A tyrosine on one of the target's strands sat at the heart of this site, with phenylalanines nearby and a glycine-rich strand alongside. The target was an RlpA-like double-psi beta-barrel domain-containing protein from Phreatobacter, and the binder was an 85-residue minibinder. All structures and outcomes here were computed by a prediction model, and none was checked by experiment.

Target sequence: MSRFVVSAVFAVACSLLSGSAQAQYAGNMDDTWQSVLRRWVGNGWKPFHEGGYNFQAPSMDGRRFGAGLRAGEPVTFVAICGNCTTVRLIVRDASNTVLVDVTPRSGPSTASLTPRQTSAGSIQLIPIECRRDTCPVRYTSFTPR

Starting binder sequence: MLKFEIEFKSAKELAEKLLKIFEELKKQGFEIDKISLIPKNKNGDEDPFDWIAPKKSELDYFLKGFIKFIKKLGAKKVIMRIWER

The predicted pose of the binder on its target:
């Protein structure tokens, strides 16, 4: 009689723990994005695009976009992904020199810099531990004004 | 925000069209704050290129960088959004 009651309690507890572990890897991208916006907008930063740029990025090399960098003006790039652990975020100048290369352990990836020279740079976004050939990625830049 | 849809047959044609738009906006006293250029590659995918307003002295670097980007994509159309300061 008590063996069946104990078994039911353990099964429920195991289900709850499994759900918690999955939440660490597969965040809801819309909820995560709203958290990113609240953090940066709440601190006076303005997003280039509130909805962000949304795309599928290959797991091997990600995707690379143009990004204008202005000398002396702070900029922050934030990226998130779905079905992956985090995003490797690489900012390069027009000469292809790496200015920032960050890979957090998990969650949103953030790169902040004040460029030393104005250039037509790029941003590369690589979904890390992507479970598929491509993973959804969302990003925007923020500026303090 | 101003939005332009720009079709072109070559990167040189695009650069000429962009320069005309920038010059006209400057004549009107429009102070550019931000520029977003979204070319569509041959598969229709968007590849954004965002720039905080280039000064006149930076325009050459801006156009050269974007032209290099456009050539890799094979794009024939760009959607440009411009925000005023």
């Amino acid at each position: 009689m008590s063996r069946f009651v104990v078994s039911a309690v353990f099964a429920v507890a195991c289900s709850l723990l499994s759900g918690s572990a999955q939440a660490q890897y597969a965040g809801n991208m819309d909820d995560t994005w709203q958290s990113v916006l609240r953090r940066w907008v709440g601190n006076g930063w303005k997003p280039f695009h509130e909805g962000g740029y949304n795309f599928q990025a290959p797991s091997m090399d990600g995707r690379r976009f143009g990004a204008g960098l202005r000398a002396g003006e702070p900029v922050t790039f934030v990226a998130i992904c779905g079905n992956c652990t985090t995003v490797r975020l690489i900012v390069r100048d027009a000469s292809n020199t790496v200015l920032v290369d960050v890979t957090p352990r998990s969650g949103p990836s953030t790169a902040s810099l004040t460029p030393r020279q104005t250039s037509a740079g790029s941003i590369q976004l690589i979904p890390i531990e992507c479970r598929r050939d491509t993973c959804p990625v969302r990003y925007t830049s923020f500026t303090p004004r | 925000m101003l939005k332009f849809e720009i079709e072109f047959k070559s990167a040189k044609e695009l650069a000429e069209k962009l320069l005309k738009i920038f010059e006209e906006l400057k004549k009107q006293g429009f102070e550019i704050d931000k520029i977003s250029l979204i070319p569509k590659n041959k598969n229709g995918d968007e590849d954004p290129f965002d720039w905080i307003a280039p000064k006149k002295s930076e325009l050459d670097y801006f156009l050269k960088g974007f032209i290099k980007f456009i050539k890799k994509l094979g794009a024939k159309k760009v959607i440009m959004r411009i925000w005023e300061r």

That tyrosine was the target's Y53. In the starting model, the binder's P48 and D50, in its third strand, lay against it, and S36, in its second strand, hydrogen-bonded to it. D50 also paired backbone to backbone with the target's G68. Around this core, the binder's D33, D47 and E58 formed salt bridges with the target's R145, R63 and R70, respectively.

## Candidate 1: position 34

Changing K to Y at position 34 was predicted to impair binding. The binder's K34, in the second strand, had rested against the target's F48. An aromatic ring might seem a natural partner there, but the model could not place this candidate with confidence. The flexibility or charge of lysine may have mattered.

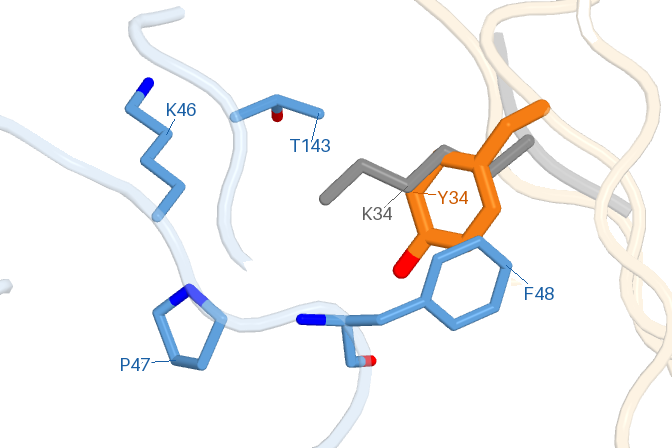
K to Y at position 34, laid onto the earlier pose near the target's K46, P47, F48 and T143, with the old side chain gray, the new one orange and target residues blue. Here and below, any dashes link polar atoms that lie close in one sampled model; the description keeps to bonds found in a majority of the models.

## Candidate 2: position 62

With F to W at position 62, the design ranked lower. The binder's F62, in the second helix, had only grazed the target's A120, and the mutant had no reliable pose. The larger indole may have been hard to fit between helix and target.

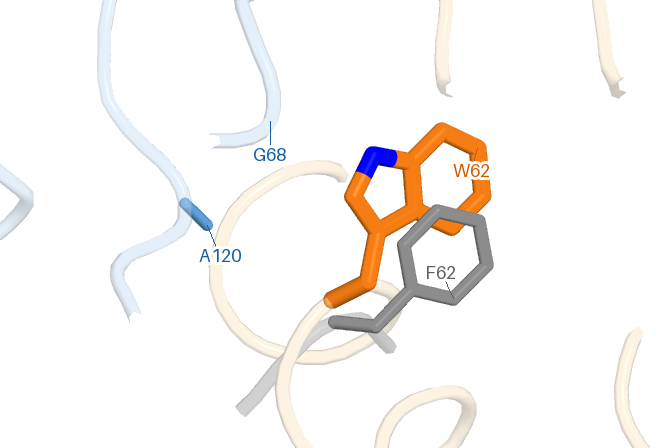
F to W at position 62, with the target's G68 and A120.

## Candidate 3: positions 54 and 58

P to E at position 54 and E to W at position 58 together made binding less likely, by the model. The binder's loop residue P54 had brushed the target's R70, while its helical E58 had formed a salt bridge with R70 and leaned on T118. No dependable pose emerged. Tryptophan could not keep that bridge, but either mutation could have been responsible.

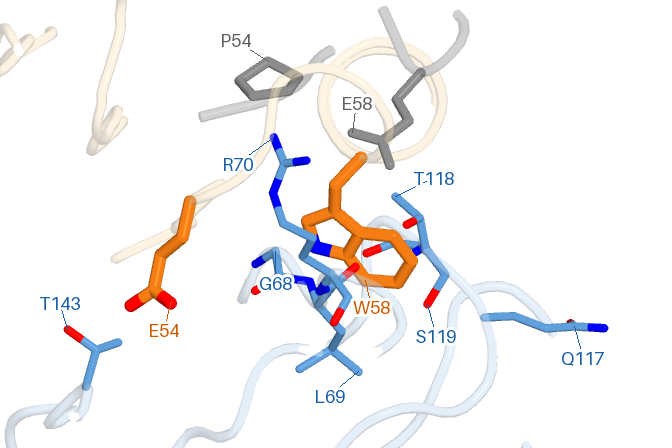
P to E at position 54 and E to W at position 58, laid onto the earlier pose near target residues including R70, T118 and S119.

## Candidate 4: positions 34 and 50

The modelled interface deteriorated with K to N at position 34 and D to R at position 50. Both binder residues had touched the target's F48, and D50 had also hydrogen-bonded to Y53 and G68. The placement became uncertain. A long, positive arginine plausibly fitted badly where a short acid had been, though its effect was not separated from the other mutation's.

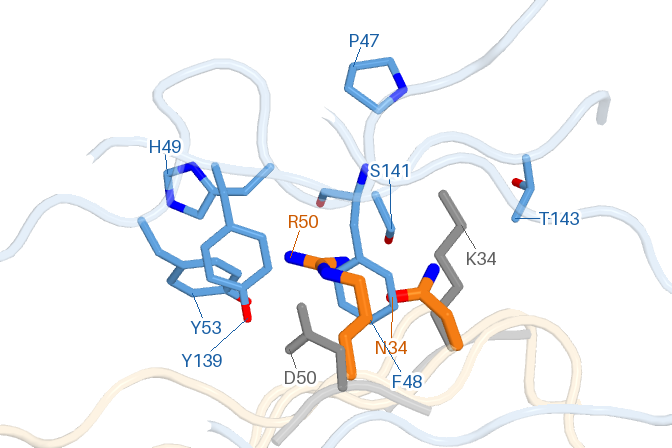
K to N at position 34 and D to R at position 50, laid onto the earlier pose near target residues including F48, Y53 and T143.

## Candidate 5: position 69

F to A at position 69 was predicted to strengthen binding greatly. The binder's F69, in the second helix, had skimmed the target's R64, F65 and G66, whereas alanine made no lasting contact.

Elsewhere, the binder's I38 settled against the target's Y53, D45 reached F55, and K34 hydrogen-bonded to T143. The binder's E46 lost its bond to R63, and F49 left A120. Removing a bulky, poorly engaged ring may have let the strands seat better. This became the best design so far.

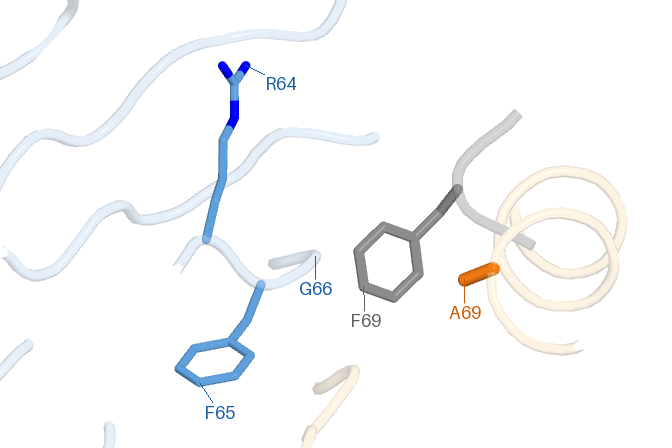
F to A at position 69, with the target's R64, F65 and G66.

## Candidate 6: position 48

The design ranked lower after P to L at position 48. The binder's P48 had nestled among the target's Y53, F65 and Y139. Leucine kept those partners and, having the backbone NH that proline lacks, added a backbone hydrogen bond with G66. However, the pose shifted, and the binder's S36 and D33 lost their links to the target's Y53 and R145. The new bond apparently did not repay the rearrangement.

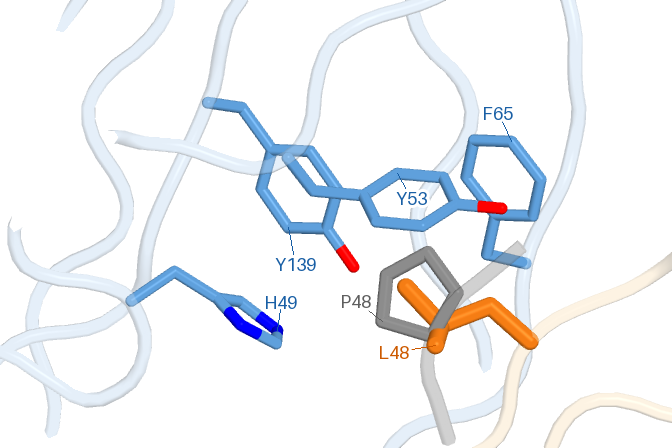
P to L at position 48, with the target's H49, Y53, F65 and Y139.

## Candidate 7: position 48

P to R at position 48 was predicted to weaken binding sharply. Arginine also bonded to the backbone of the target's G66, but it touched only Y53 and F65, giving up Y139. The binder's S36 again lost its hydrogen bond to Y53. This aromatic cluster seemed to prefer a compact ring to a longer side chain, especially a charged one.

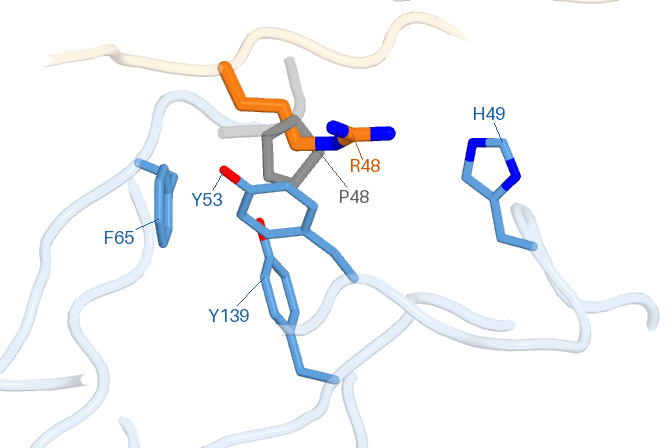
P to R at position 48, with the target's H49, Y53, F65 and Y139.

## Candidate 8: position 55

After K to I at position 55, the design was much less likely to bind, by the model. The binder's loop residue K55 had lain against the target's R70, positive charge beside positive charge. Removing that repulsion might have been expected to help, yet no trustworthy pose remained. The contacts did not explain the result.

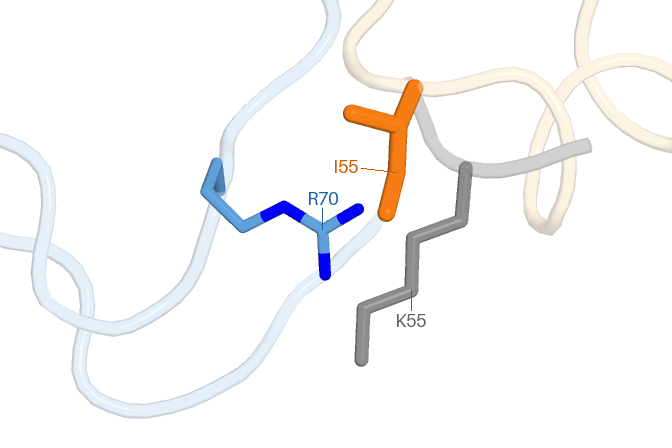
K to I at position 55, laid onto the earlier pose beside the target's R70.

## Candidate 9: positions 50 and 55

Combining D to V at position 50 with K to S at position 55 ranked far lower. The model found no convincing placement. Valine could not reproduce the side-chain hydrogen bond from the binder's D50 to the target's Y53, and serine lacked the reach that had brought K55 against R70. Either loss could have contributed.

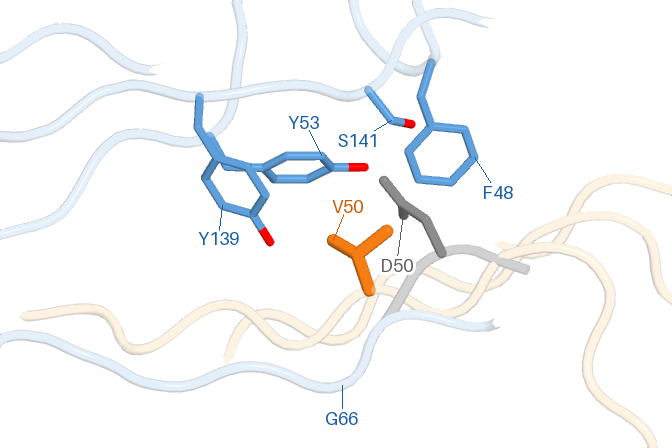
D to V at position 50, with the target's F48, Y53, G66, Y139 and S141.

## Candidate 10: position 51

W to V at position 51 caused the modelled interface to deteriorate. The binder's W51, in the third strand, had covered the target's G68, while valine made only glancing contact with G68 and F48. The binder's Y61 gained the target's S119, but D47 left F65 and D33 lost its salt bridge to R145. Glycine leaves the backbone exposed, and a broad ring probably covered it better.

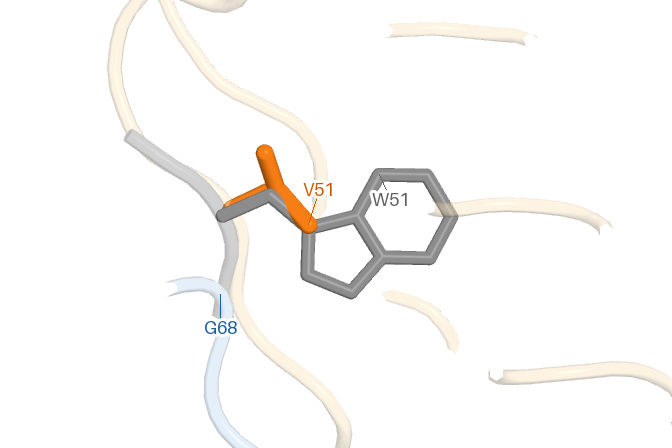
W to V at position 51, with the target's G68.

## Candidate 11: position 39

P to G at position 39 was predicted to improve binding. Neither residue, in the binder's second strand, held a steady contact with the target. Nearby, the binder's E46 regained its backbone hydrogen bond to the target's R63, F49 met A67, and D50 bonded to S141, although D45 lost a salt bridge to R63 and I52 left V75. Freeing the backbone from proline may have let the neighbouring strand adjust. This candidate took over as the best design so far.

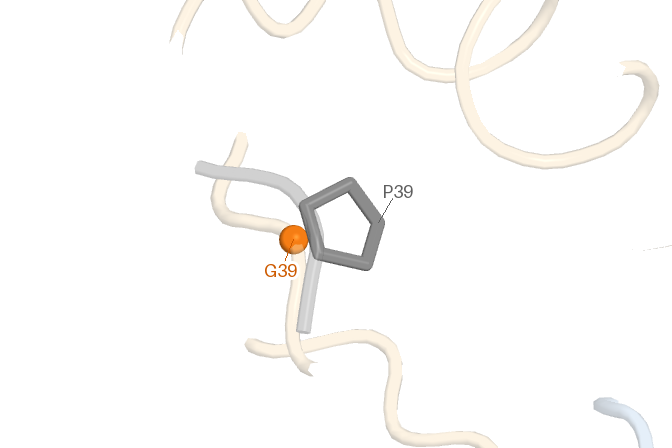
P to G at position 39, with no target residue close enough to be drawn.

## Candidate 12: positions 38 and 52

The modelled interface improved with I to M at position 38 and I to S at position 52. The binder's M38 lay against the target's Y53, as isoleucine had. Its I52 had touched the target's R70, E73 and T143, whereas serine kept R70 and hydrogen-bonded to E73. The binder's E46 and D50 lost their bonds to R63 and S141.

A small hydroxyl plausibly suited this charged patch, but the credit could not be divided. Both mutations were carried forward in the new best design so far.

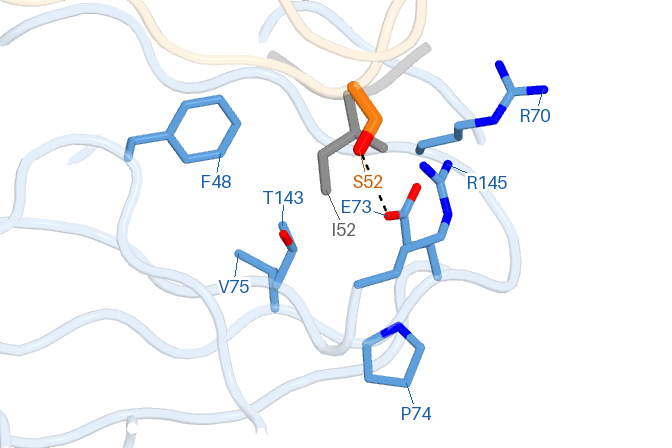
I to S at position 52, with target residues including R70, E73 and T143.

## Candidate 13: position 48

On this newer background, P to L at position 48 was predicted to weaken binding. Leucine again kept the target's Y53, F65 and Y139 and bonded to the backbone of G66. Meanwhile, the binder's S36 and M38 both lost hold of Y53. Every replacement of this proline had cost the S36 bond, suggesting that the ring helped position the surrounding strands.

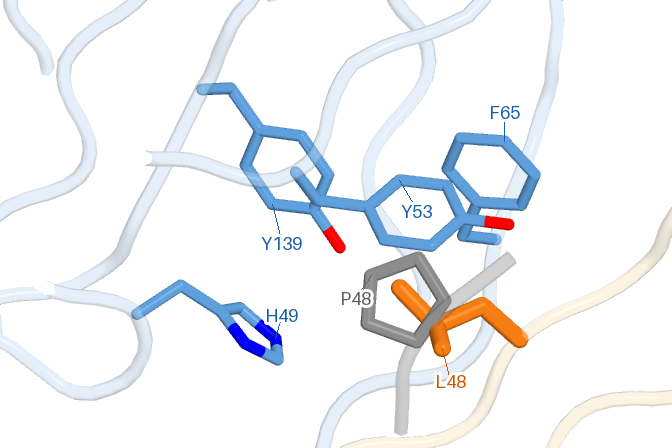
P to L at position 48, with the target's H49, Y53, F65 and Y139.

## Candidate 14: positions 51 and 82

W to F at position 51, paired with I to V at position 82, ranked lower. The binder's F51 still covered the target's G68, and position 82, in the fourth strand, had no steady target contact either way. The binder's E58 gained a hydrogen bond to the target's T118, but D45 let go of F55 and Q56. A smaller ring fitted the pattern seen with valine at position 51, though the change at 82 may also have mattered.

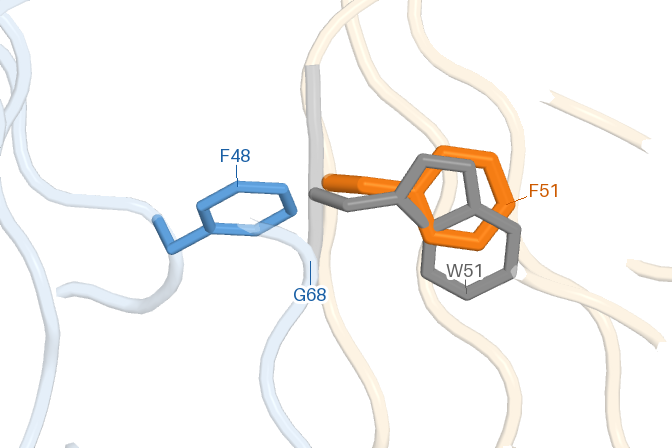
W to F at position 51, with the target's F48 and G68.

## Candidate 15: positions 46 and 81

E to F at position 46 and R to M at position 81 were together predicted to impair binding severely. The binder's E46 had rested on the target's Y53 and hydrogen-bonded to the backbone of N54 through both its backbone and its side chain. Phenylalanine merely brushed R63. The binder's R81 had bonded to the target's Y53 and the backbone of F48, and methionine made no lasting contact. Two polar anchors thus disappeared at once.

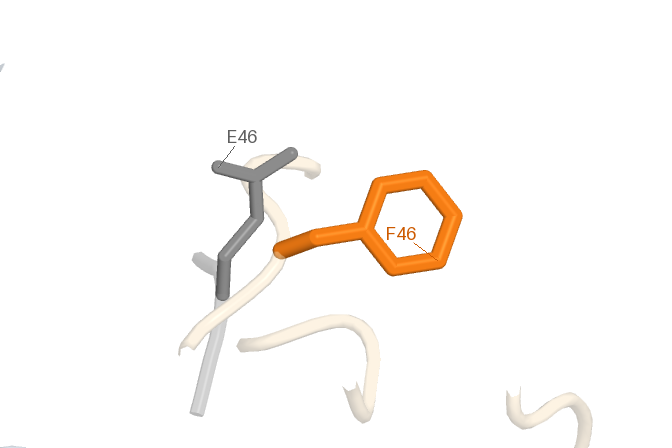
E to F at position 46, with the old binder laid onto the new pose and no target residue close enough to be drawn.

## Candidate 16: position 54

P to D at position 54 left the design far less likely to bind, by the model. Proline had hardly touched the target's R70, and the mutant could not be placed reliably. An acid might have paired with R70, but the target's E73 was also close. Since glutamate here had likewise accompanied an uncertain pose, the binder's loop may have needed proline's rigidity or disfavored a negative charge.

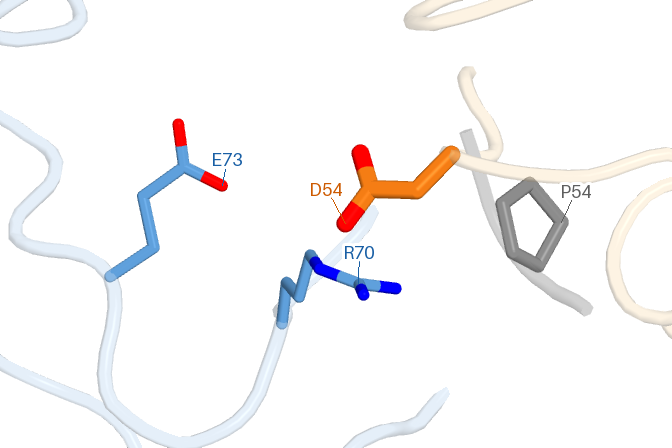
P to D at position 54, laid onto the earlier pose near the target's R70 and E73.

## Candidate 17: positions 47 and 81

The modelled interface deteriorated markedly with D to F at position 47 and R to K at position 81. The binder's D47 had formed a salt bridge with the target's R63 and touched F65, while phenylalanine lay on G66 instead. Lysine kept the charge of the binder's R81 but lost its hydrogen bonds to the target's F48 and Y53. New backbone bonds to G66 apparently did not compensate, and neither mutation was tested alone.

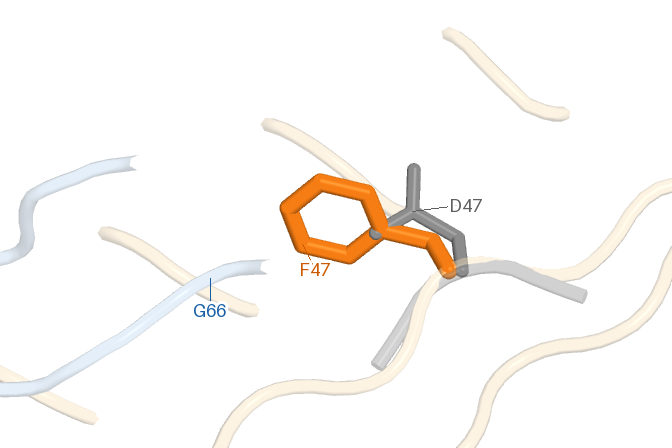
D to F at position 47, with the old binder laid onto the new pose beside the target's G66.

## Candidate 18: position 50

D to I at position 50 ranked far lower. The model lost any clear placement for the binder. This mutation isolated a position previously changed only in pairs. Although the target's F48 and Y53 offered aromatic surface, the site appeared to need the short, hydrogen-bonding aspartate, in keeping with the arginine and valine candidates.

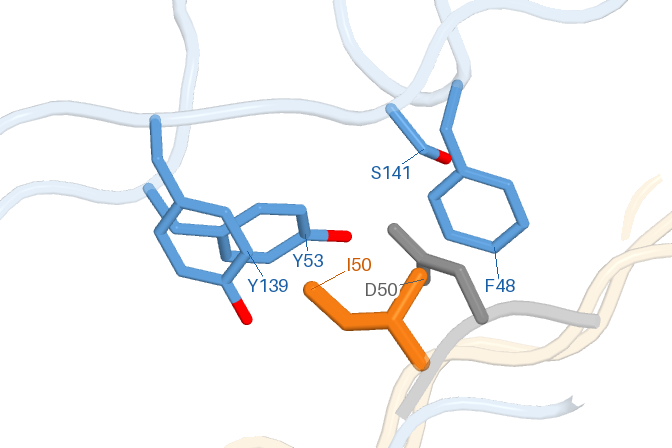
D to I at position 50, with the target's F48, Y53, Y139 and S141.

## Candidate 19: position 46

E to L at position 46 was predicted to weaken binding greatly. Leucine made a backbone hydrogen bond to the target's R63 in place of glutamate's contacts with Y53 and N54. As with phenylalanine here, the binder's D45 also detached from the target's F55 and Q56. Glutamate's side-chain bond to the N54 backbone probably helped hold this end of the strand in place.

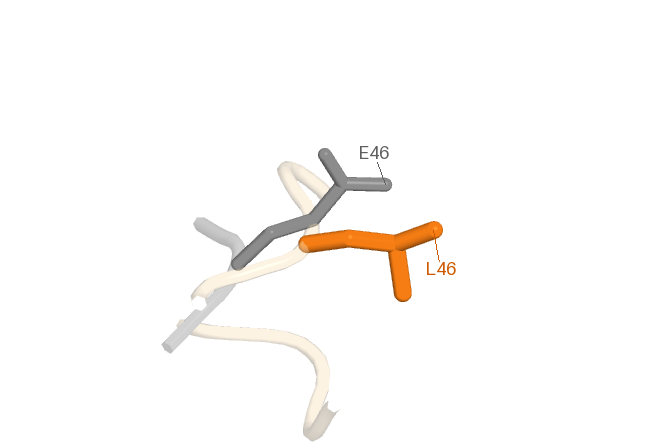
E to L at position 46, with the old binder laid onto the new pose and no target residue close enough to be drawn.

## The best design

Candidate 12 was the best overall. It ranked far higher than the start and had a confidently predicted interface. It carried F to A at position 69, P to G at position 39, I to M at position 38 and I to S at position 52.

Final binder sequence: MLKFEIEFKSAKELAEKLLKIFEELKKQGFEIDKISLMGKNKNGDEDPFDWSAPKKSELDYFLKGFIKAIKKLGAKKVIMRIWER

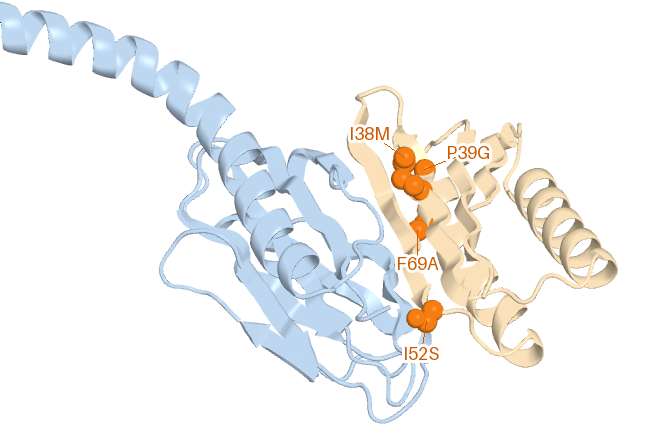
The whole final complex, with the target pale blue, the binder pale orange and the side chains that differ from the start as orange spheres.

## What the predictions favored

The binder's third strand carried the interface. The predictions favored glutamate at 46 against the target's N54 backbone, compact proline at 48 among Y53, F65 and Y139, aspartate at 50 bonding to Y53 and G68, and broad tryptophan at 51 over G68. The binder's S36, M38 and R81 completed the ring around the target's Y53, and D47 paired with R63. Arginine at 81, aspartate at 47 and serine at 52, beside the target's E73, all looked suitable, though each was tested only in paired mutations.

Around that core, the predictions favored small residues at binder positions 39 and 69, which seemed to help indirectly, along with the original K34, P54, K55 and F62. They argued against hydrophobic replacements for the acids at 46 and 50, longer side chains at 48, a smaller one at 51, an acid at 54, and larger aromatic side chains at 34 and 62.